Scientist: The target is the pyridoxamine 5'-phosphate oxidase N-terminal domain-containing protein from a Chloroflexota bacterium.

Target sequence: MTMRSRRMEGDELRDYLDAGTGNEWGLLATLDREGYPHVVPLGYFRDGDDILLGTPDGTQKVRNAERDPRGSLTVTGSRTGGDLSGALLQGDIEVVRDPAARLELEREAHRRRGGADDEAPSEARPGAVYLRLRPKRTITWRYD

Starting minibinder sequence: GDDDDEEDDEEIKRVVRKMLARGESLAESSEQPSDAYVYLLQWAEDVAEQTGVSLDDKEALIAGLMKYKAFKATMKYYIKQPVFMRALN

A model of the two together, with the target as the first chain:
């Protein structure tokens, strides 16, 4: 039996990213001062075609993105579960610091985790920021 | 003032020690870790990367964490929440 390689686009890619939200780590790559890749796992969620990653302020990934906005997110399926799918989203990262914008994103993250509306956050969490990755290039793969 | 900052710092360290100790228990249960704990681990990883401190050296790790203004701001926020403190105890 032969598996066939194919791409995920449009709503299929959006559904793929949504299915990973709250369940899978994405691997975020940023560039350090010397231009080396720095790659760390983070939770993520989609806002339109953008990717949002809440993260502690002052950490290396935030310092990297502020200096050089180029970055990427890679997500994959479970290798041990036989899911050989994935997506690489390359683009520019914006560091979202405005408290009102952060609160809106925290409320969206709450909804995506299945949180009740009456339990949604009412203020932006101090010490956290969001990284907004705006994809310029997307490479996807799925074998089925 | 300054005296209040020192008392806040000591409370933060005490809470962080409890969070690190509880982390082993969470690894043995199906309970999902709090956002506070997930962010603690991310700052801790950054301390280890910046300084070479082992993640097992809890006091050195805590000393590094206290250098992040953002970390202290986050901890002050959570310490004031009774739900967080009850779950920690």

Colleague: All the structures and binding effects here are predicted by computation, not measured in a laboratory.

Scientist: What happens with Asp35Glu, in the binder's third helix, together with Tyr68Arg in a loop?

Colleague: The candidate ranks better and becomes the template. Asp35 only grazes the target's Arg125, whereas the longer Glu35 reaches it to form a salt bridge. Tyr68 rests against the target's Gly58, while Arg68 sits near the target's Arg63, an apparently unfavorable meeting of positive charges. The salt bridge is a plausible source of the gain, but the edits arrive together.

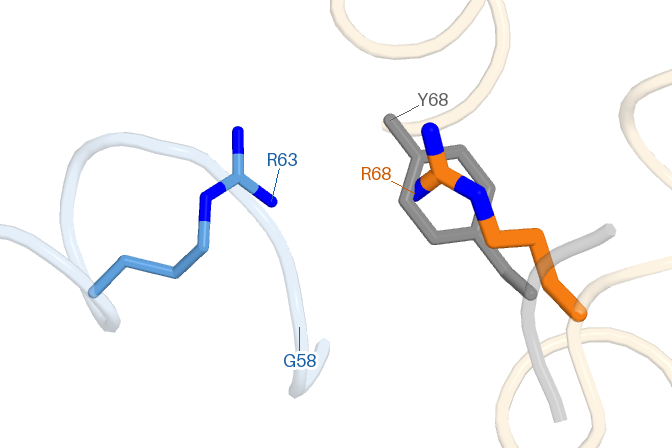
Tyr68Arg near the target's Gly58 and Arg63, with the old side chain gray, the new one orange and target residues blue. Only one of the repeated predictions is pictured each time, with dashes for its possible hydrogen bonds; a bond that most other predictions lack is treated as absent in the text.

Scientist: How about Glu31Ser with Glu49Asn, both in the third helix?

Colleague: Predicted affinity is about the same, so the template stays. Ser31 gives up Glu31's hydrogen bond to the target's His110. Glu49 only brushes the target's His38 and Gln60, and Asn49 makes no lasting contact. Neither glutamate seems essential.

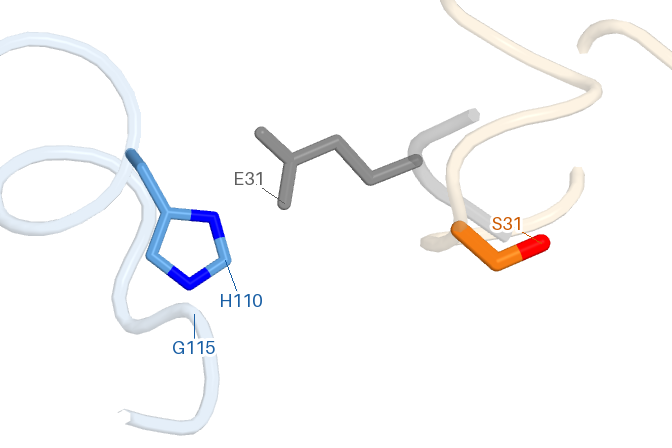
Glu31Ser with the target's His110 and Gly115.

Scientist: And reversing a charge in the second helix, with Glu24Arg?

Colleague: The ranking is essentially unchanged, and the edit is not kept. Neither side chain engages the target consistently, which probably explains why the charge matters so little.

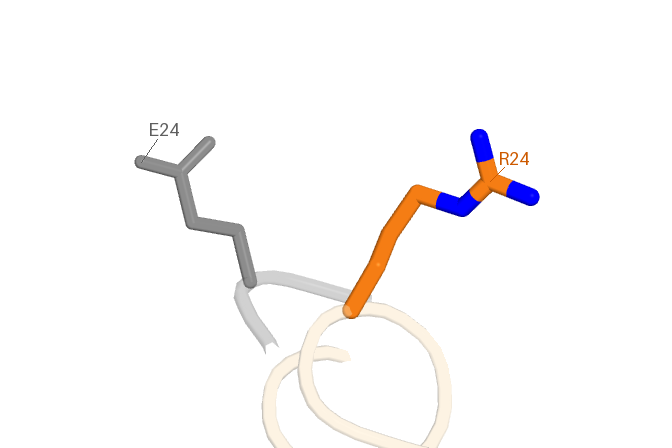
Glu24Arg, with no target residue near enough to draw.

Scientist: What about Asp46Asn in the third helix and Ala70Arg in the fifth?

Colleague: That is a far poorer predicted binder, and the model cannot place it reliably. In the template, Asp46 lies against the target's Thr59, hydrogen-bonds to the backbone of Gln60 and forms a salt bridge with Arg63. Neutral asparagine cannot supply that charge. The binder's small Ala70 fits against the target's Asp57 and Gly127, where arginine may be too bulky. Either edit could be responsible.

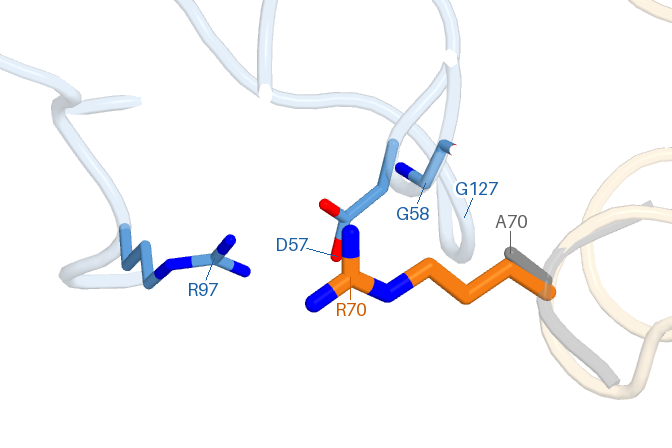
Ala70Arg laid onto the earlier design's pose, with the target's Asp57, Gly58, Arg97 and Gly127.

Scientist: Back in the loop, what does Arg68His do?

Colleague: It ranks worse, so Arg68 stays. Locally, histidine looks attractive: it relieves the like-charge pairing with the target's Arg63, rests on Gly58 and hydrogen-bonds to that glycine's backbone. Elsewhere, however, the binder's Gln42 and Gln50 lose hydrogen bonds to the target's Thr55 and Gln60, respectively, and its Tyr78 stops leaning on Arg125. The new contact may come at the expense of the wider fit.

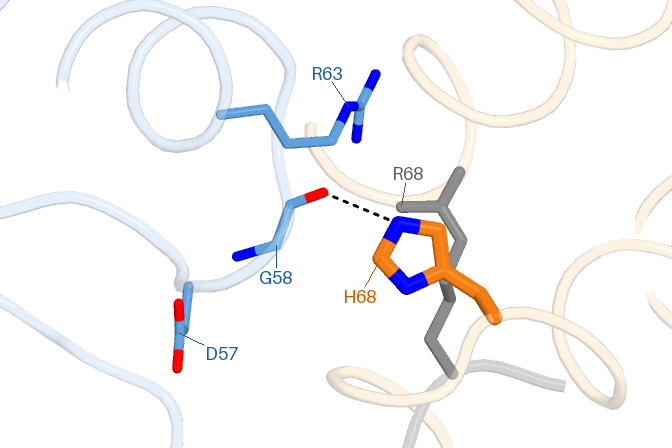
Arg68His with the target's Asp57, Gly58 and Arg63.

Scientist: How does Glu31Thr fare alongside Gln50Tyr, also in the third helix?

Colleague: The modelled interface deteriorates sharply, leaving no trustworthy placement. The template has hydrogen bonds from Glu31 to the target's His110 and from Gln50 to the target's Gln60. Since serine is tolerated at 31, I suspect the rigid tyrosine ring is a poor substitute for the flexible amide at 50, though neither edit is tested alone.

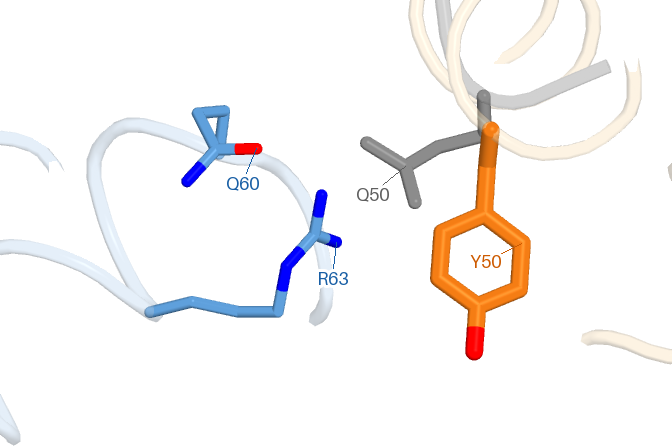
Gln50Tyr with the target's Gln60 and Arg63.

Scientist: And Glu31Gly with Gln50Ile?

Colleague: This candidate ranks far worse too, again with an uncertain position on the target. Isoleucine's side chain cannot hydrogen-bond to the target's Gln60, and glycine may loosen the binder's helix as well as losing the link to His110. Gln50 looks worth preserving, with the same caveat about paired edits.

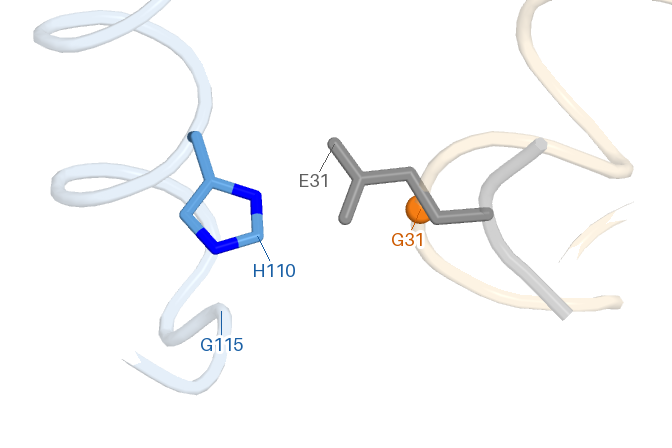
Glu31Gly with the target's His110 and Gly115.

Scientist: What comes of Glu35Gln and Val38Phe, about a helical turn apart?

Colleague: Predicted affinity rises, and both edits enter the template. Gln35 replaces the salt bridge to the target's Arg125 with a hydrogen bond. Val38 has no regular partner, but the larger Phe38 reaches the target's Trp25. Bringing aromatic rings together buries nonpolar surface, which could account for the gain.

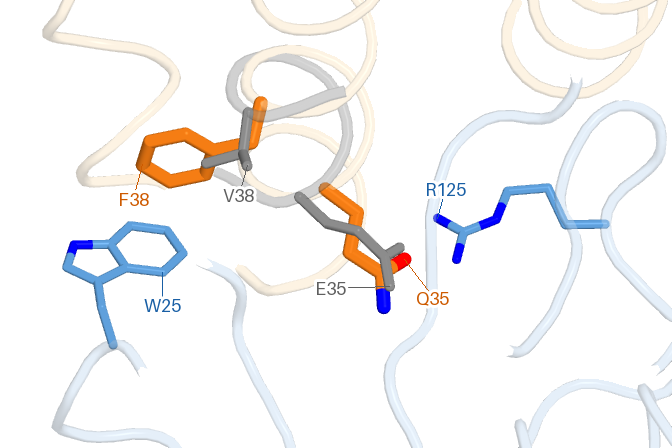
Glu35Gln and Val38Phe with the target's Trp25 and Arg125.

Scientist: In the fifth helix, what about Thr74Phe?

Colleague: The modelled interface improves, so Phe74 is carried forward. Thr74 hydrogen-bonds to the backbone of the target's Pro126, whereas Phe74 only skims Pro126 and Arg125. The binder's Ala70 also loses contact with the target's Asp57 and Gly127, and its Ala73 with Pro126. The contacts do not explain this gain.

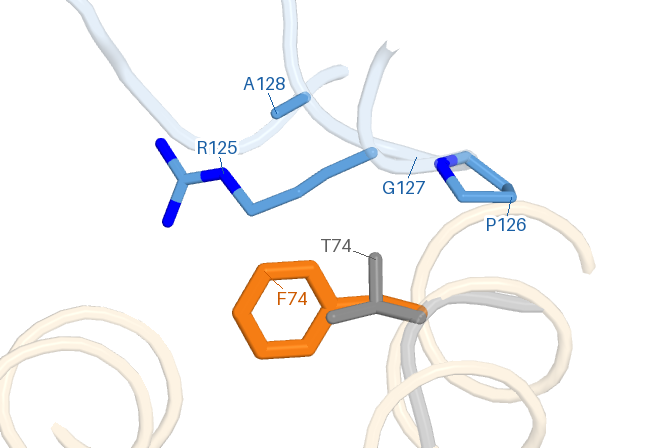
Thr74Phe with the target's Arg125, Pro126, Gly127 and Ala128.

Scientist: Suppose the third helix takes Gln42Trp and Asp46His?

Colleague: Predicted affinity falls steeply, and no dependable binding arrangement emerges. The template's Gln42 hydrogen-bonds to the target's Thr55 and Lys61 while lying against Pro56. Tryptophan is much larger and cannot reproduce the amide's bonding pattern, while histidine at 46 removes the negative partner for the target's Arg63. Both could contribute.

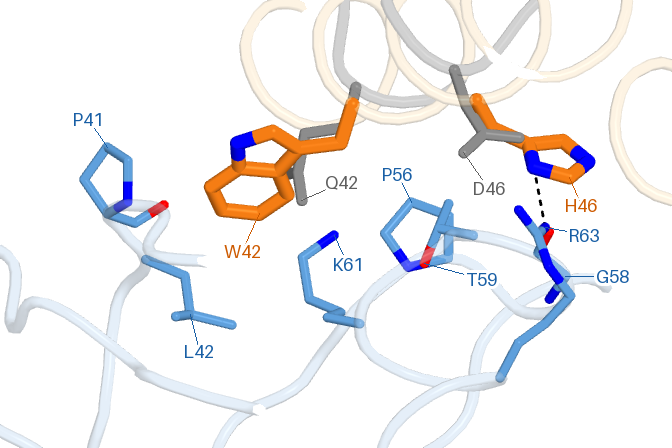
Gln42Trp and Asp46His with the target's Pro41, Leu42, Pro56, Gly58, Thr59, Lys61 and Arg63.

Scientist: What if Gln35Glu restores the charge at 35?

Colleague: It ranks about level, and the template keeps Gln35. In this template, glutamine only lightly touches the target's Arg113 and Arg125, while glutamate forms salt bridges with both. The cost of taking water away from those charges may offset their attraction. The tie also suggests that Phe38 supplies the earlier gain from Glu35Gln with Val38Phe.

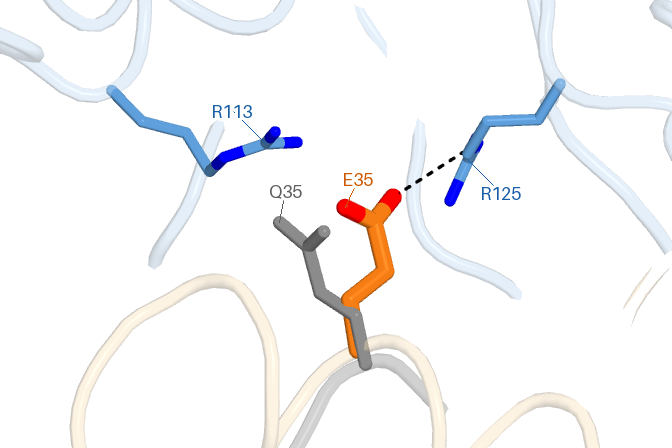
Gln35Glu with the target's Arg113 and Arg125.

Scientist: And exchanging amide and acid, with Gln42Glu and Asp46Asn?

Colleague: The result is a much poorer predicted binder. Glu42 keeps the contacts with the target's Thr55 and Pro56 and makes a salt bridge with Lys61. Asn46, though, retains only the contact with Thr59, losing both the Gln60 backbone bond and the Arg63 salt bridge. The binder's Trp43 also loses its hydrogen bond to the target's Asp57 backbone. An acid at 42 apparently cannot stand in for one at 46.

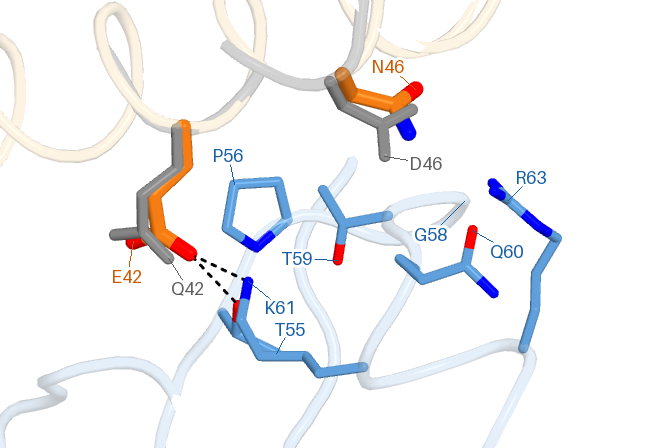
Gln42Glu and Asp46Asn with the target's Thr55, Pro56, Gly58, Thr59, Gln60, Lys61 and Arg63.

Scientist: How does Gln42Phe do with Tyr77Asn in the fifth helix?

Colleague: The pair ranks far worse. Phe42 nestles against the target's Leu42 and Pro56 but cannot hydrogen-bond to Thr55 or Lys61. Tyr77 spreads across the target's Glu123, Arg125 and Pro126, whereas the small Asn77 reaches only Pro126. The binder's Tyr39 also loses touch with the target's Ala128. Lost polar bonds and lost surface coverage may both matter.

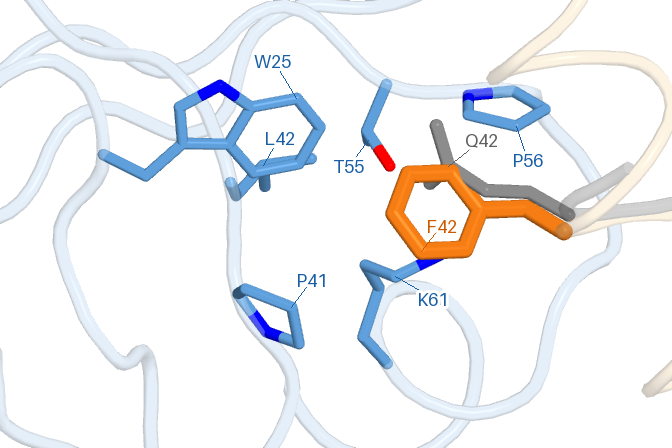
Gln42Phe with the target's Trp25, Pro41, Leu42, Thr55, Pro56 and Lys61.

Scientist: What about Arg68Asn with Tyr77His?

Colleague: Here the modelled interface deteriorates greatly. Asn68 ends the like-charge pairing with the target's Arg63 but hardly reaches Asp57. His77 touches the target's Glu123 and Pro126, even hydrogen-bonding to Glu123, yet no longer covers Arg125. Tyrosine's larger ring may suit that surface better, although the loop edit could share the blame.

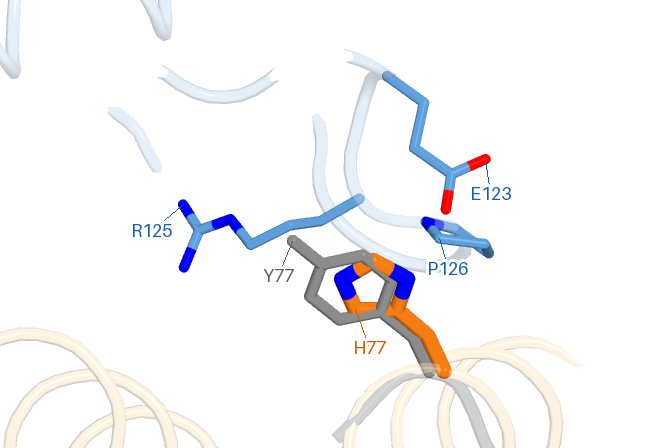
Tyr77His with the target's Glu123, Arg125 and Pro126.

Scientist: And Tyr39Asn alone, in the third helix?

Colleague: Predicted affinity falls a long way, and the binder's placement becomes unreliable. Tyr39 hydrogen-bonds to the backbone of the target's Gly54 and Thr55, and to Arg125. It also fits against Thr55, Pro56, Arg125 and Ala128, bridging separate stretches of the target. Asparagine is polar too, but presumably lacks the reach and broad ring for that job.

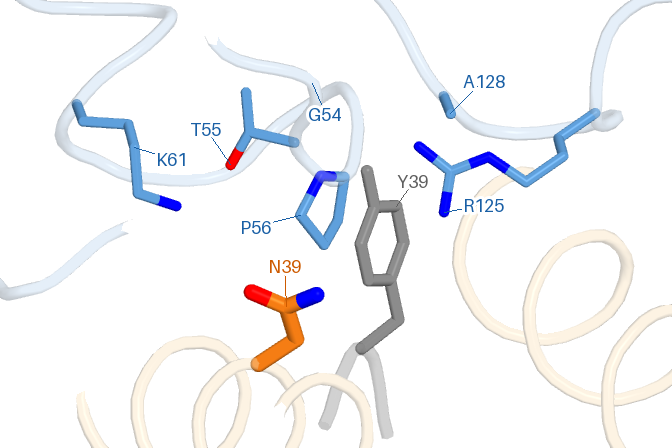
Tyr39Asn with the target's Gly54, Thr55, Pro56, Lys61, Arg125 and Ala128.

Scientist: What happens when Asp46His comes with Arg68Asp?

Colleague: That candidate ranks much worse. His46 still lies against the target's Thr59 but loses the bonds to Gln60 and Arg63, and the binder's Trp43 again loses its bond to the target's Asp57 backbone. Asp68 might seem a natural partner for Arg63, but it makes no persistent target contact.

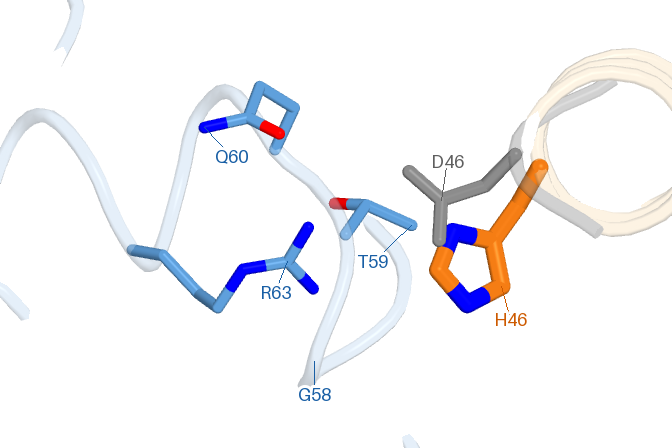
Asp46His with the target's Gly58, Thr59, Gln60 and Arg63.

Scientist: And the conservative pair Gln42Glu and Arg68Lys?

Colleague: It is a poorer predicted binder. Glu42 again keeps the target's Thr55 and Pro56 contacts and forms a salt bridge with Lys61, while Lys68 sits near Arg63 much as arginine does. The contacts offer no clear reason for the loss. It is milder than with Gln42Glu and Asp46Asn, which points toward Asn46 in that larger drop.

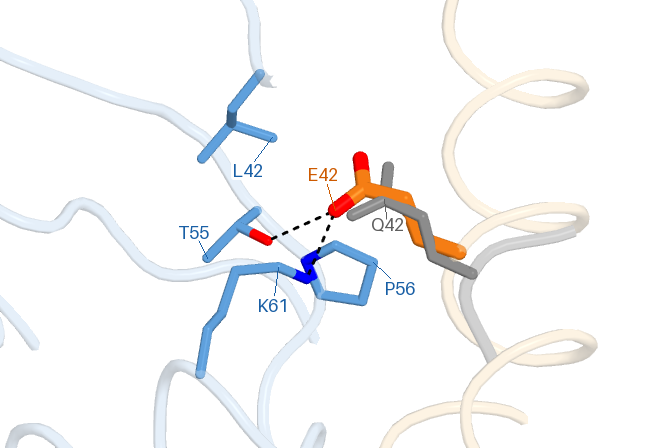
Gln42Glu with the target's Leu42, Thr55, Pro56 and Lys61.

Scientist: What does Asp46Ser do by itself?

Colleague: The modelled interface deteriorates severely, so the template stands. Serine makes only glancing contact with the target's Gly58, Thr59 and Arg63, losing the salt bridge and the Gln60 backbone bond. This isolates position 46 and, alongside the asparagine and histidine candidates, suggests that the site needs aspartate's negative charge and shape.

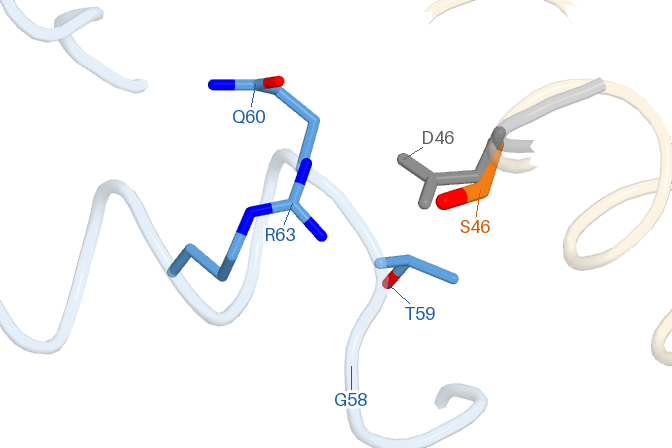
Asp46Ser with the target's Gly58, Thr59, Gln60 and Arg63.

Scientist: Which design comes out best overall?

Colleague: The template carrying Asp35Gln, Val38Phe, Tyr68Arg and Thr74Phe relative to the start. It ranks far better than the starting design, and its interface is predicted with confidence.

Final sequence: GDDDDEEDDEEIKRVVRKMLARGESLAESSEQPSQAYFYLLQWAEDVAEQTGVSLDDKEALIAGLMKRKAFKAFMKYYIKQPVFMRALN

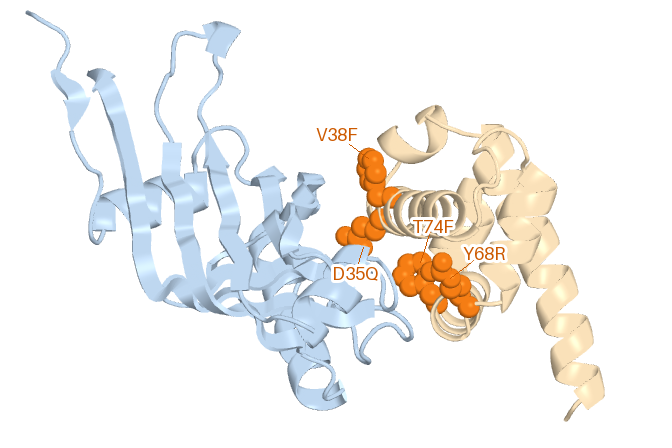
The final complex, with the target pale blue, the binder pale orange and side chains that differ from the start as orange spheres.

Scientist: So what does this target want from a binder?

Colleague: The predictions favor a third helix that meets the target from Gly54 to Arg63 with well-placed polar groups and aromatic rings. The clearest needs are tyrosine at 39, bridging the target's Gly54 and Thr55 to Arg125, and aspartate at 46, engaging the Gln60 backbone and Arg63. Glutamine at 42 suits the target's Thr55 and Lys61, and Tyr77 covers its Glu123, Arg125 and Pro126, though the evidence for both comes from paired edits. The binder's Trp43, against Pro56, Thr59 and Gly127, and Tyr78, against Arg125, also carry the interface but are never varied.

Phenylalanine is favored at 38 and 74, and arginine at 68, although neither ring is a prominent contact in the final model and Arg68 still neighbors a like charge. Position 35 accepts glutamine or glutamate, and 24, 31 and 49 tolerate some change, even though Glu31 ends up in a salt bridge with the target's Arg113.

The predictions argue against shrinking Tyr39 or removing the acid at 46 and, more tentatively, against rings at 42, replacing Gln50, smaller side chains at 77 or bulk at 70. They also caution against chasing an extra salt bridge or hydrogen bond at the expense of the surrounding fit.